# Side-chain replacements in an antibody Fv modelled against a helical target surface

The starting design was an antibody Fv placed against a largely helical surface of its target, a nucleotide modification associated domain-containing protein. All structures and binding outcomes described here are in silico predictions, not measurements.

Target sequence: METYKGYTDKLADTLAKKNAAYGDAFGKSIEKYGYIAALVRMSDKWNRLNTLMIDSNGIDNLGESIQDTLLDLAGYCVLTMAELDNEDKH

Starting design: VH: EVQLVESGGGLVQPGGSLRLSCAASGYTISSLHLHWVRQAPGKGLEWVARVAPRSGDTSYNQKFKGRFTLSVDNSKNTAYLQMNSLRAEDTAVYYCARAGLDWWGQGTLVTVSS VL: DIQMTQSPSSLSASVGDRVTITCRSSQSSANLFGYSVLHWYQQKPGKAPKLLIYTASNLNSGVPSRFSGSGSGTDFTLTISSLQPEDFATYFCSQANDDTWTFGQGTKVEIK

Co-folded model of the target and the binder:
């Protein structure tokens, strides 16, 4: 059975692939618009979770959709922490 | 603990120059774009300029026609607004604010008068 | 050439009243992940502006729930559901467009 390491490895791999393909658009949005850019992106995923977990009638592959949304939210958390680390550089 | 502290305001004659400073503490100034916004006495807010401190890229309100120059010294965690050819209508409180315009300094008053 | 117009320019209202302020822009804002970069600020005399609402409808931390924002495109509304004495202030909207920022002219709210 996969445990915490399985999920964190999948998250790390996903973030690396997206960065290679599209660059750090999320981090650049934080730099331009402030940390509210992170908040609105996380809010999107949170609202999606509410739809999937609370109002789930007629949703196919519900378990996969919930996990994908959770992974995306975790990804924004990691990207935001990485941006905060860059804040400490002088 | 984030603070933005403006300084360098004061009384200046028309045609004169001033350099305003915005000293940041509690965060690294280069992590976010930084803005200057001004407010004439009894009037509304007016965006002046912003800088992207990592690249040095700037954007200005066209109204100022190259009279103002925004710069950053990342080693001092400080941004500057160089104001030249000052006019009476430039009399205002000048605020610095970081990206999102969610955190503002206290402002510094510039008075342009004979 | 972006213009933002707030309505009304000033108003007088009693404690407990519902207050509505509108902000209309000549162009749509920058798009931030599908959100309008349209913010509302409160400013009290002698103080820097304070962020109330970001991206049209998101309430900033520490702001009372009687404040709310709505709208999209070019028309936006700030609502105070039950005006309190501490809400005496001037209110501004702001918008980002490409690489420029614009403020509305402000709405002064007087209690009583």
């Amino acid at each position: 059975m996969e445990t915490y390491k399985g999920y964190t490895d999948k998250l790390a791999d996903t973030l690396a692939k997206k960065n290679a393909a599209y660059g750090d658009a999320f981090g650049k949005s934080i730099e331009k618009y402030g940390y509210i850019a992170a908040l609105v992106r996380m809010s999107d995923k949170w609202n999606r979770l509410n739809t999937l977990m609370i109002d789930s009638n007629g949703i196919d592959n519900l378990g996969e959709s919930i996990q994908d949304t959770l992974l995306d939210l975790a990804g924004y958390c990691v990207l935001t922490m990485a941006e905060l680390d860059n804040e400490d550089k002088h | 603990e984030v603070q933005l502290v403006e300084s360098g305001g004061g009384l200046v004659q028309p045609g004169g120059s001033l350099r305003l400073s915005c000293a940041a503490s509690g965060y690294t100034i280069s992590s976010l774009h930084l803005h200057w916004v001004r407010q004439a006495p009894g009037k509304g807010l007016e965006w002046v300029a912003r800088v992207a401190p990592r690249s040095g890229d700037t954007s200005y309100n066209q109204k100022f026609k190259g009279r103002f120059t925004l710069s950053v010294d990342n080693s001092k965690n400080t941004a500057y607004l160089q104001m030249n050819s000052l006019r009476a209508e430039d009399t205002a409180v000048y605020y610095c604010a970081r990206a999102g315009l969610d955190w503002w300094g206290q402002g510094t008053l510039v008075t342009v008068s004979s | 050439d972006i213009q933002m117009t707030q309505s009304p320019s000033s108003l007088s209202a009693s404690v407990g009243d519902r207050v509505t302020i509108t902000c209309r822009s000549s162009q749509s804002s920058a798009n931030l992940f599908g959100y309008s970069v349209l913010h509302w600020y409160q400013q009290k005399p002698g103080k820097a502006p304070k962020l109330l609402i970001y991206t049209a409808s998101n309430l900033n931390s520490g702001v009372p729930s009687r404040f709310s924002g709505s709208g999209s495109g070019t028309d936006f509304t700030l609502t105070i559901s039950s005006l309190q004495p501490e809400d005496f202030a001037t209110y501004f909207c702001s918008q980002a467009n490409d690489d420029t920022w614009t403020f509305g002219q402000g709405t002064k709210v007087e209690i009583k």

Numbering is sequential along each chain, and binder residues are marked VH or VL. VH lay against target I30 to Y35 and reached E87, forming backbone hydrogen bonds through VH H33 and VH G100, while VH R54 made salt bridges with target E31 and E83. VL L32, F33 and Y35, all in CDR-L1, covered the patch around target A37, V40, R41 and D44, and CDR-L3 met target K32.

## 1. VH S31G and VL Y35W

Relative to the starting design, VH S31G with VL Y35W made the predicted interaction weaker. The serine had rested on target E87, and the tyrosine had covered target V40 while hydrogen bonding to D44. Tryptophan is bulkier and lacks the hydroxyl, but the candidate could not be placed reliably, so the cause remained uncertain.

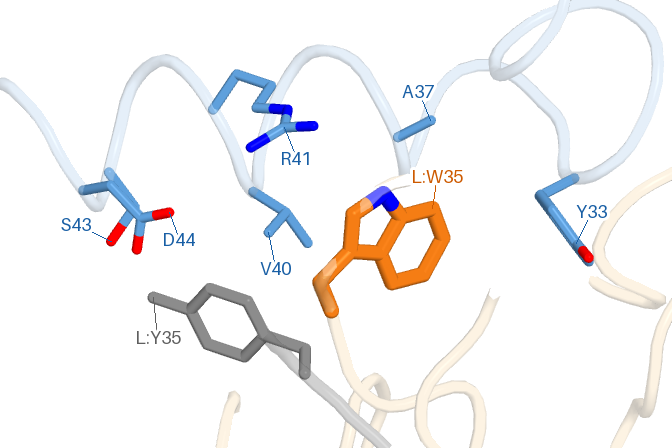
VL Y35W near target V40, R41 and D44, with the old side chain in gray, the new one in orange and target residues in blue. Dashes in these pictures mark polar contacts in a single prediction; some don't hold up in repeat predictions, and the text doesn't count them.

## 2. VL L32R, F33L and D98G

Given VL L32R, F33L and D98G, the binder was expected to bind worse. VL L32 and F33 had made a nonpolar cover over target A37 and its neighbours, and VL D98 had formed a backbone hydrogen bond to target K32. Adding charge and removing a ring may have spoiled that cover, although no dependable pose emerged.

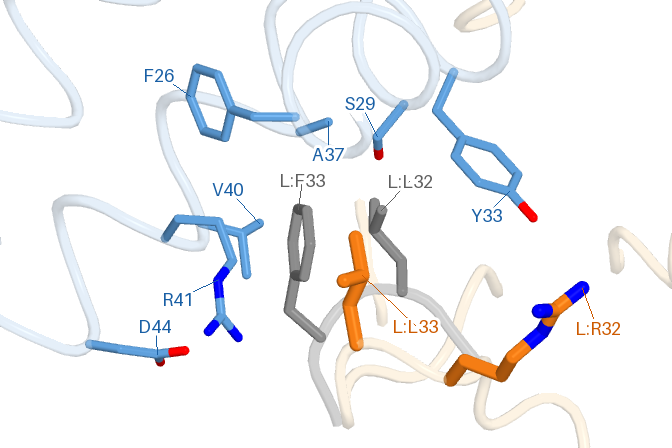
VL F33L and L32R beside target F26, Y33, A37, V40 and R41.

## 3. VH Y27L, VL F33D and VL D98E

VH Y27L, VL F33D and VL D98E yielded a binder predicted to be about equivalent to the starting design. The aspartate exchanged broad aromatic packing for a salt bridge with target R41, which may have compensated. VL E98 kept the backbone bond to target K32, and VH position 27 lost only a marginal contact with target E87.

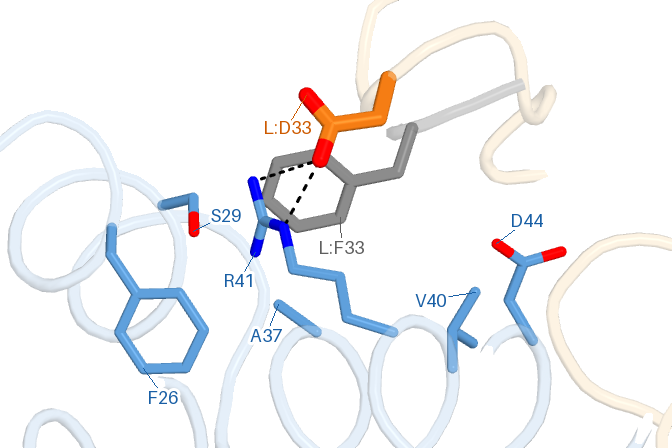
VL F33D with target F26, S29, A37 and R41.

## 4. VL N58L

With VL N58L, computed binding was about equal to that of the starting design. In CDR-L2, leucine settled against target V40, which asparagine had only grazed. VL L32 lost its hold on the same valine, so one nonpolar contact may simply have replaced another.

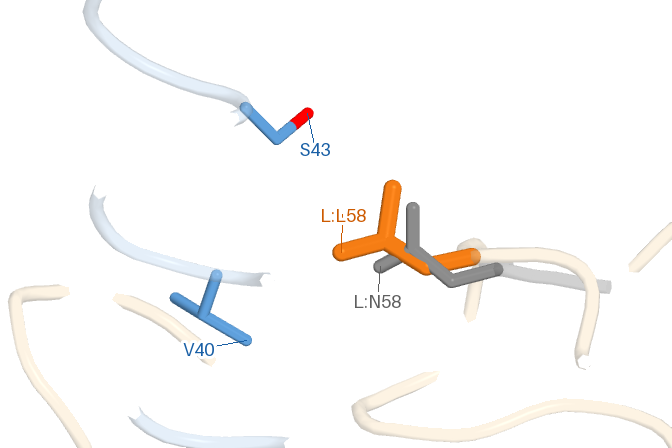
VL N58L next to target V40 and S43.

## 5. VH R98K

VH R98K made the modelled interaction neither stronger nor weaker. The arginine, at the base of CDR-H3, had only brushed target Y35. Lysine kept the charge and made no lasting target contact, while elsewhere VL W101 gained contact with target Y33.

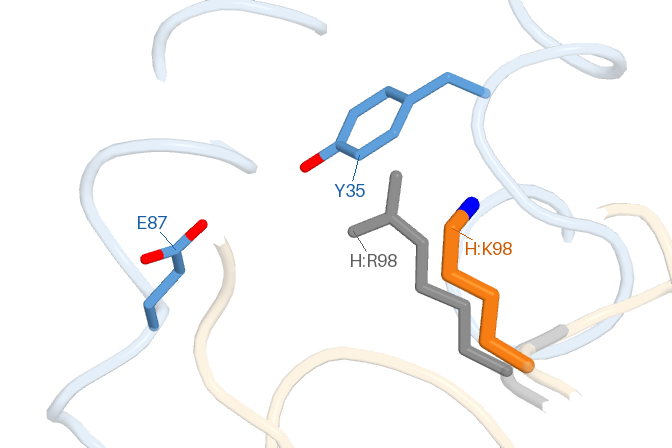
VH R98K with target Y35 and E87.

## 6. VH R98H, VL L32Y and VL Y35S

Carrying VH R98H, VL L32Y and VL Y35S, the binder was predicted to bind far worse. Its position was uncertain, and no single replacement could be blamed. Serine was probably too short to reach target V40 and D44, and tyrosine may have crowded the leucine's site beside target Y33 and A37.

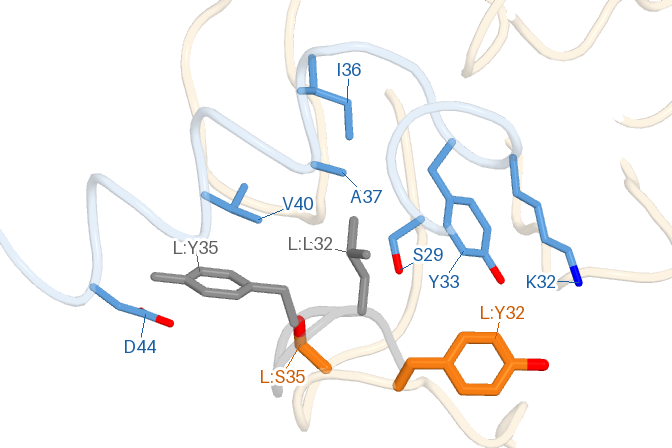
VL L32Y and Y35S, laid onto the earlier design's pose, near target Y33, A37, V40 and D44.

## 7. VL T100S

VL T100S yielded a tighter predicted binder and was carried forward as the best design so far. Neither residue at this CDR-L3 position touched the target steadily. VL W101 gained packing against target Y33, and VH L32 lost it against target Y35. The same gain had accompanied neutral candidates 3 and 5, so the contacts did not explain the improvement.

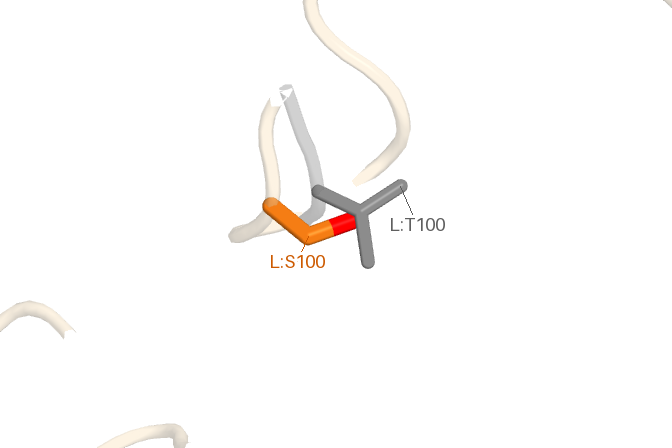
VL T100S, with no target residue close enough to be drawn.

## 8. VH R54Y

Predicted binding with VH R54Y was far worse than that of the best design so far. This CDR-H2 arginine had formed salt bridges with target E31 and E83, as well as a backbone hydrogen bond to E31. No reliable pose was obtained, but the loss of a positive charge between two glutamates was the likely cause.

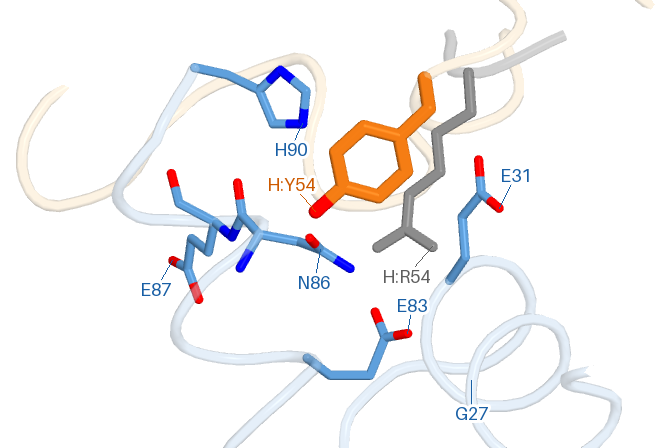
VH R54Y, superimposed on the earlier design's pose, near target E31, E83 and E87.

## 9. VH H33W and VL D98G

Relative to the best design so far, VH H33W with VL D98G left the predicted interaction about unchanged. Tryptophan, like histidine, lay against target E31 and K32 and bonded to the E31 backbone, while glycine kept the bond to target K32. Both bonds used the binder's main chain, which may explain why such different residues were tolerated.

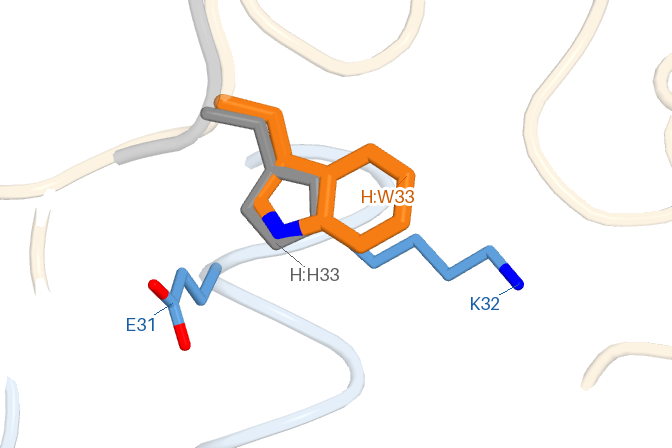
VH H33W against target E31 and K32.

## 10. VH S31G and VL A96D

Given VH S31G and VL A96D, the binder was expected to bind no differently. Alanine had scarcely reached target Y33, whereas aspartate hydrogen bonded to it and formed a salt bridge with target K32. However, glycine gave up packing against target E87, and packing elsewhere on target E31 and V40 diminished, perhaps cancelling the gain.

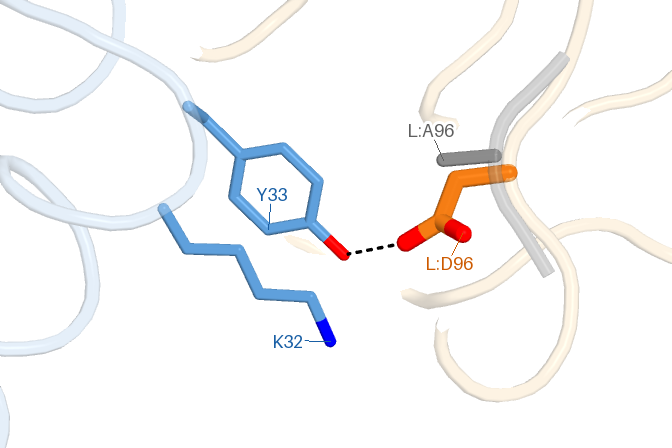
VL A96D beside target K32 and Y33.

## 11. VH D102Y, VL Y35D and VL V37I

VH D102Y, VL Y35D and VL V37I yielded a looser predicted binder. The new tyrosine met target I36, and isoleucine retained valine's contact with target Y33. VL D35 paired with target R41 but abandoned V40 and D44, possibly repelled by the latter's like charge. VH T28 also released target E87, and these losses may together have outweighed the new contacts.

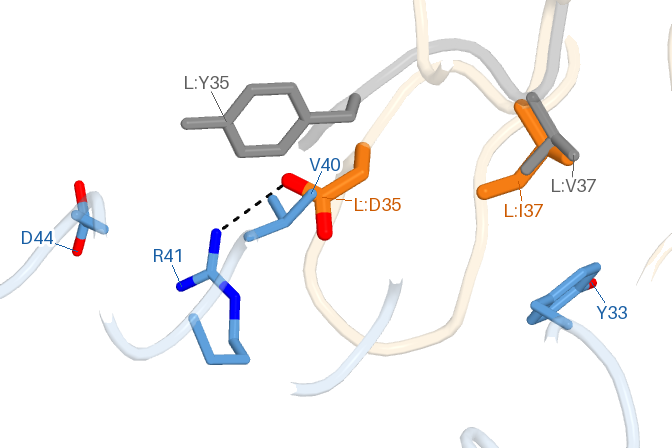
VL Y35D and V37I with target Y33, V40, R41 and D44.

## 12. VL H39R and D98Y

With VL H39R and D98Y, computed binding fell far below that of the best design so far. The histidine had lightly touched target I36, a nonpolar neighbour that seems ill suited to arginine. Tyrosine may also have been too bulky to preserve the backbone bond to target K32. Without a trustworthy pose, neither explanation could be checked.

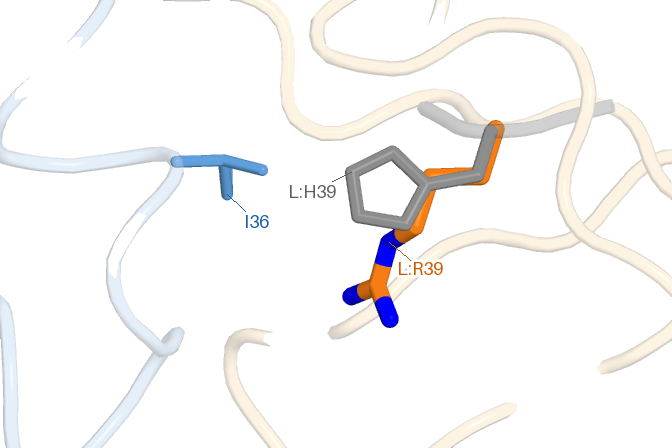
VL H39R, overlaid on the earlier design's pose, near target I36.

## 13. VL F33L, Y54F and N58L

VL F33L, Y54F and N58L made the modelled interaction weaker. VL F54, in the framework, added target L39 to the tyrosine's contacts with I36 and V40, and VL L58 again met target V40. VL L33 kept target R41 but lost F26, S29 and A37. Unlike aspartate in candidate 3, it offered no salt bridge in return, a plausible source of the decline.

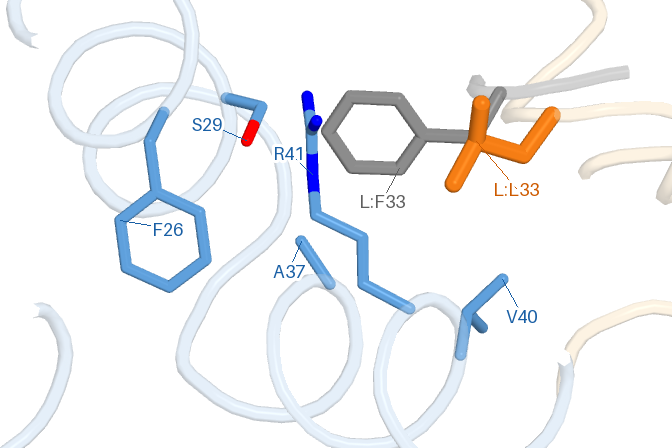
VL F33L among target F26, S29, A37 and R41.

## 14. VL F33Y and Y35H

Given VL F33Y and Y35H, the binder was predicted to bind better, and both joined VL T100S in the best design so far. VL Y33 packed less widely than phenylalanine but stayed against target R41 and added a hydrogen bond to target S29. VL H35 preserved the contact with target V40 and the hydrogen bond to D44. Polar rings apparently suited this partly polar surface, although their separate contributions were unknown.

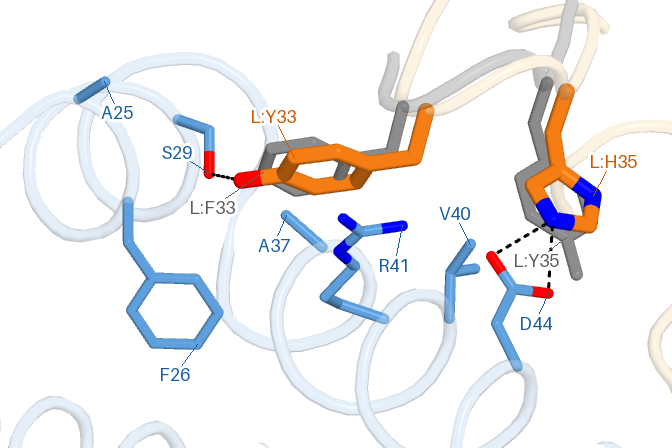
VL F33Y and Y35H with target S29, V40, R41 and D44.

## 15. VH L32P, VL L32A and VL Y33F

VH L32P, VL L32A and VL Y33F yielded a far looser predicted binder. Proline left the leucine's site on target I30 and E31 for E87, and may have distorted CDR-H1. Alanine only skimmed target Y33 and A37, where leucine had packed. Phenylalanine regained its original contacts but lost the hydrogen bond to target S29. Losing both leucines probably mattered, though neither was isolated here.

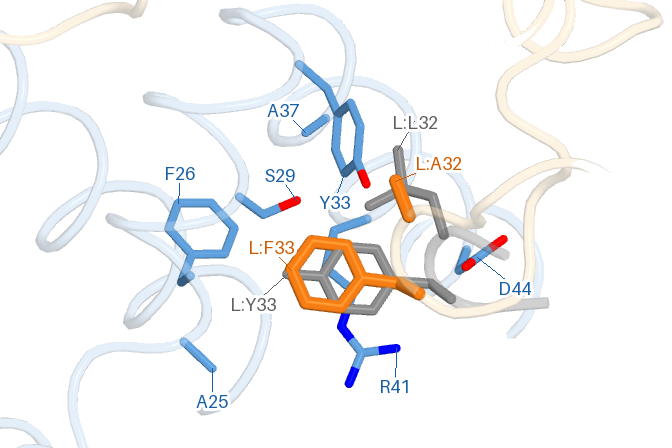
VL Y33F and L32A near target S29, Y33, A37 and R41.

## 16. VH H33W, VL N31K and VL N58L

Predicted binding with VH H33W, VL N31K and VL N58L was better than that of the best design so far, and all three were kept. Tryptophan maintained histidine's contacts with target E31 and K32. VL L58 and VL L32 now both pressed against target V40, although VL Y33 lost its bond to target S29. VL position 31 made no steady target contact before or after. Fuller burial of the valine may have helped, but the tryptophan and leucine had each appeared in neutral candidates, so credit belonged to the combination.

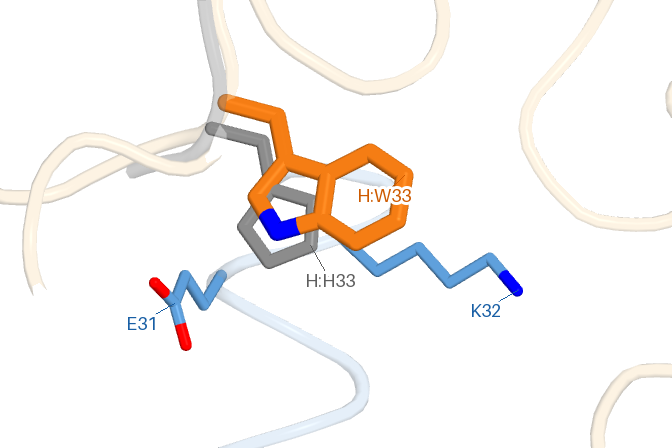
VH H33W alongside target E31 and K32.

## 17. VL L32R

Relative to the best design so far, VL L32R made the predicted interaction much weaker. Arginine kept contact with target Y33 but lost A37 and V40, and brought its positive charge close to target K32. Lost nonpolar packing and charge repulsion probably both contributed.

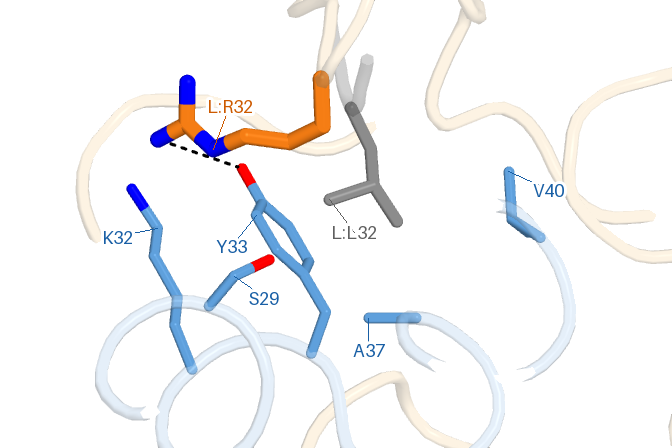
VL L32R with target K32, Y33, A37 and V40.

## The final design and what the target favors

Candidate 16 was the best overall, carrying VH H33W together with VL N31K, F33Y, Y35H, N58L and T100S. It was predicted to bind far better than the starting design, and its interface was modelled with moderate confidence.

Final design: VH: EVQLVESGGGLVQPGGSLRLSCAASGYTISSLWLHWVRQAPGKGLEWVARVAPRSGDTSYNQKFKGRFTLSVDNSKNTAYLQMNSLRAEDTAVYYCARAGLDWWGQGTLVTVSS VL: DIQMTQSPSSLSASVGDRVTITCRSSQSSAKLYGHSVLHWYQQKPGKAPKLLIYTASLLNSGVPSRFSGSGSGTDFTLTISSLQPEDFATYFCSQANDDSWTFGQGTKVEIK

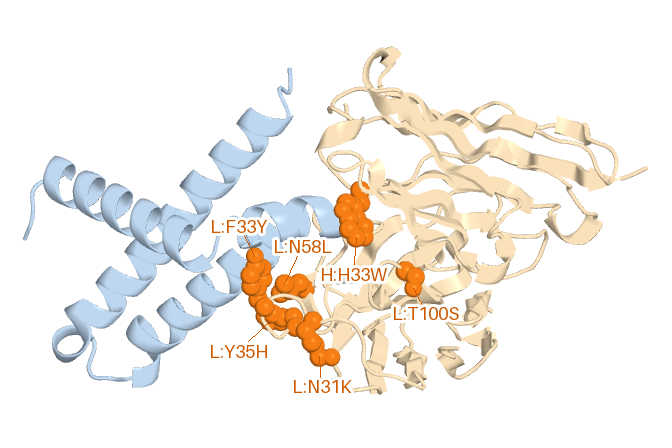
The final complex, with the target in pale blue, the binder in pale orange and side chains that differ from the start as orange spheres.

The predictions favored nonpolar cover over target Y33, I36, A37 and V40, supplied by leucine at VL 32 and supported by VL V37, Y54, T55, L58 and W101. They also favored arginine at VH 54, facing target E31 and E83. VL 32 and VH 54 had the clearest evidence, since a single replacement at either sharply weakened predicted binding.

At the polar edge, the favored pair was tyrosine at VL 33, against target R41, and histidine at VL 35, spanning target V40 and D44. VH 33 and VL 98 bonded through the backbone and tolerated some variation, while serine was preferred to threonine at VL 100 for no evident reason.

The predictions argued against positive charge at VL 32 and against removing it at VH 54. Less certainly, because these came in combinations, they disfavored alanine or tyrosine at VL 32, leucine at VL 33, proline at VH 32, and tryptophan, serine or aspartate at VL 35. New salt bridges gained at the expense of existing packing brought no predicted benefit.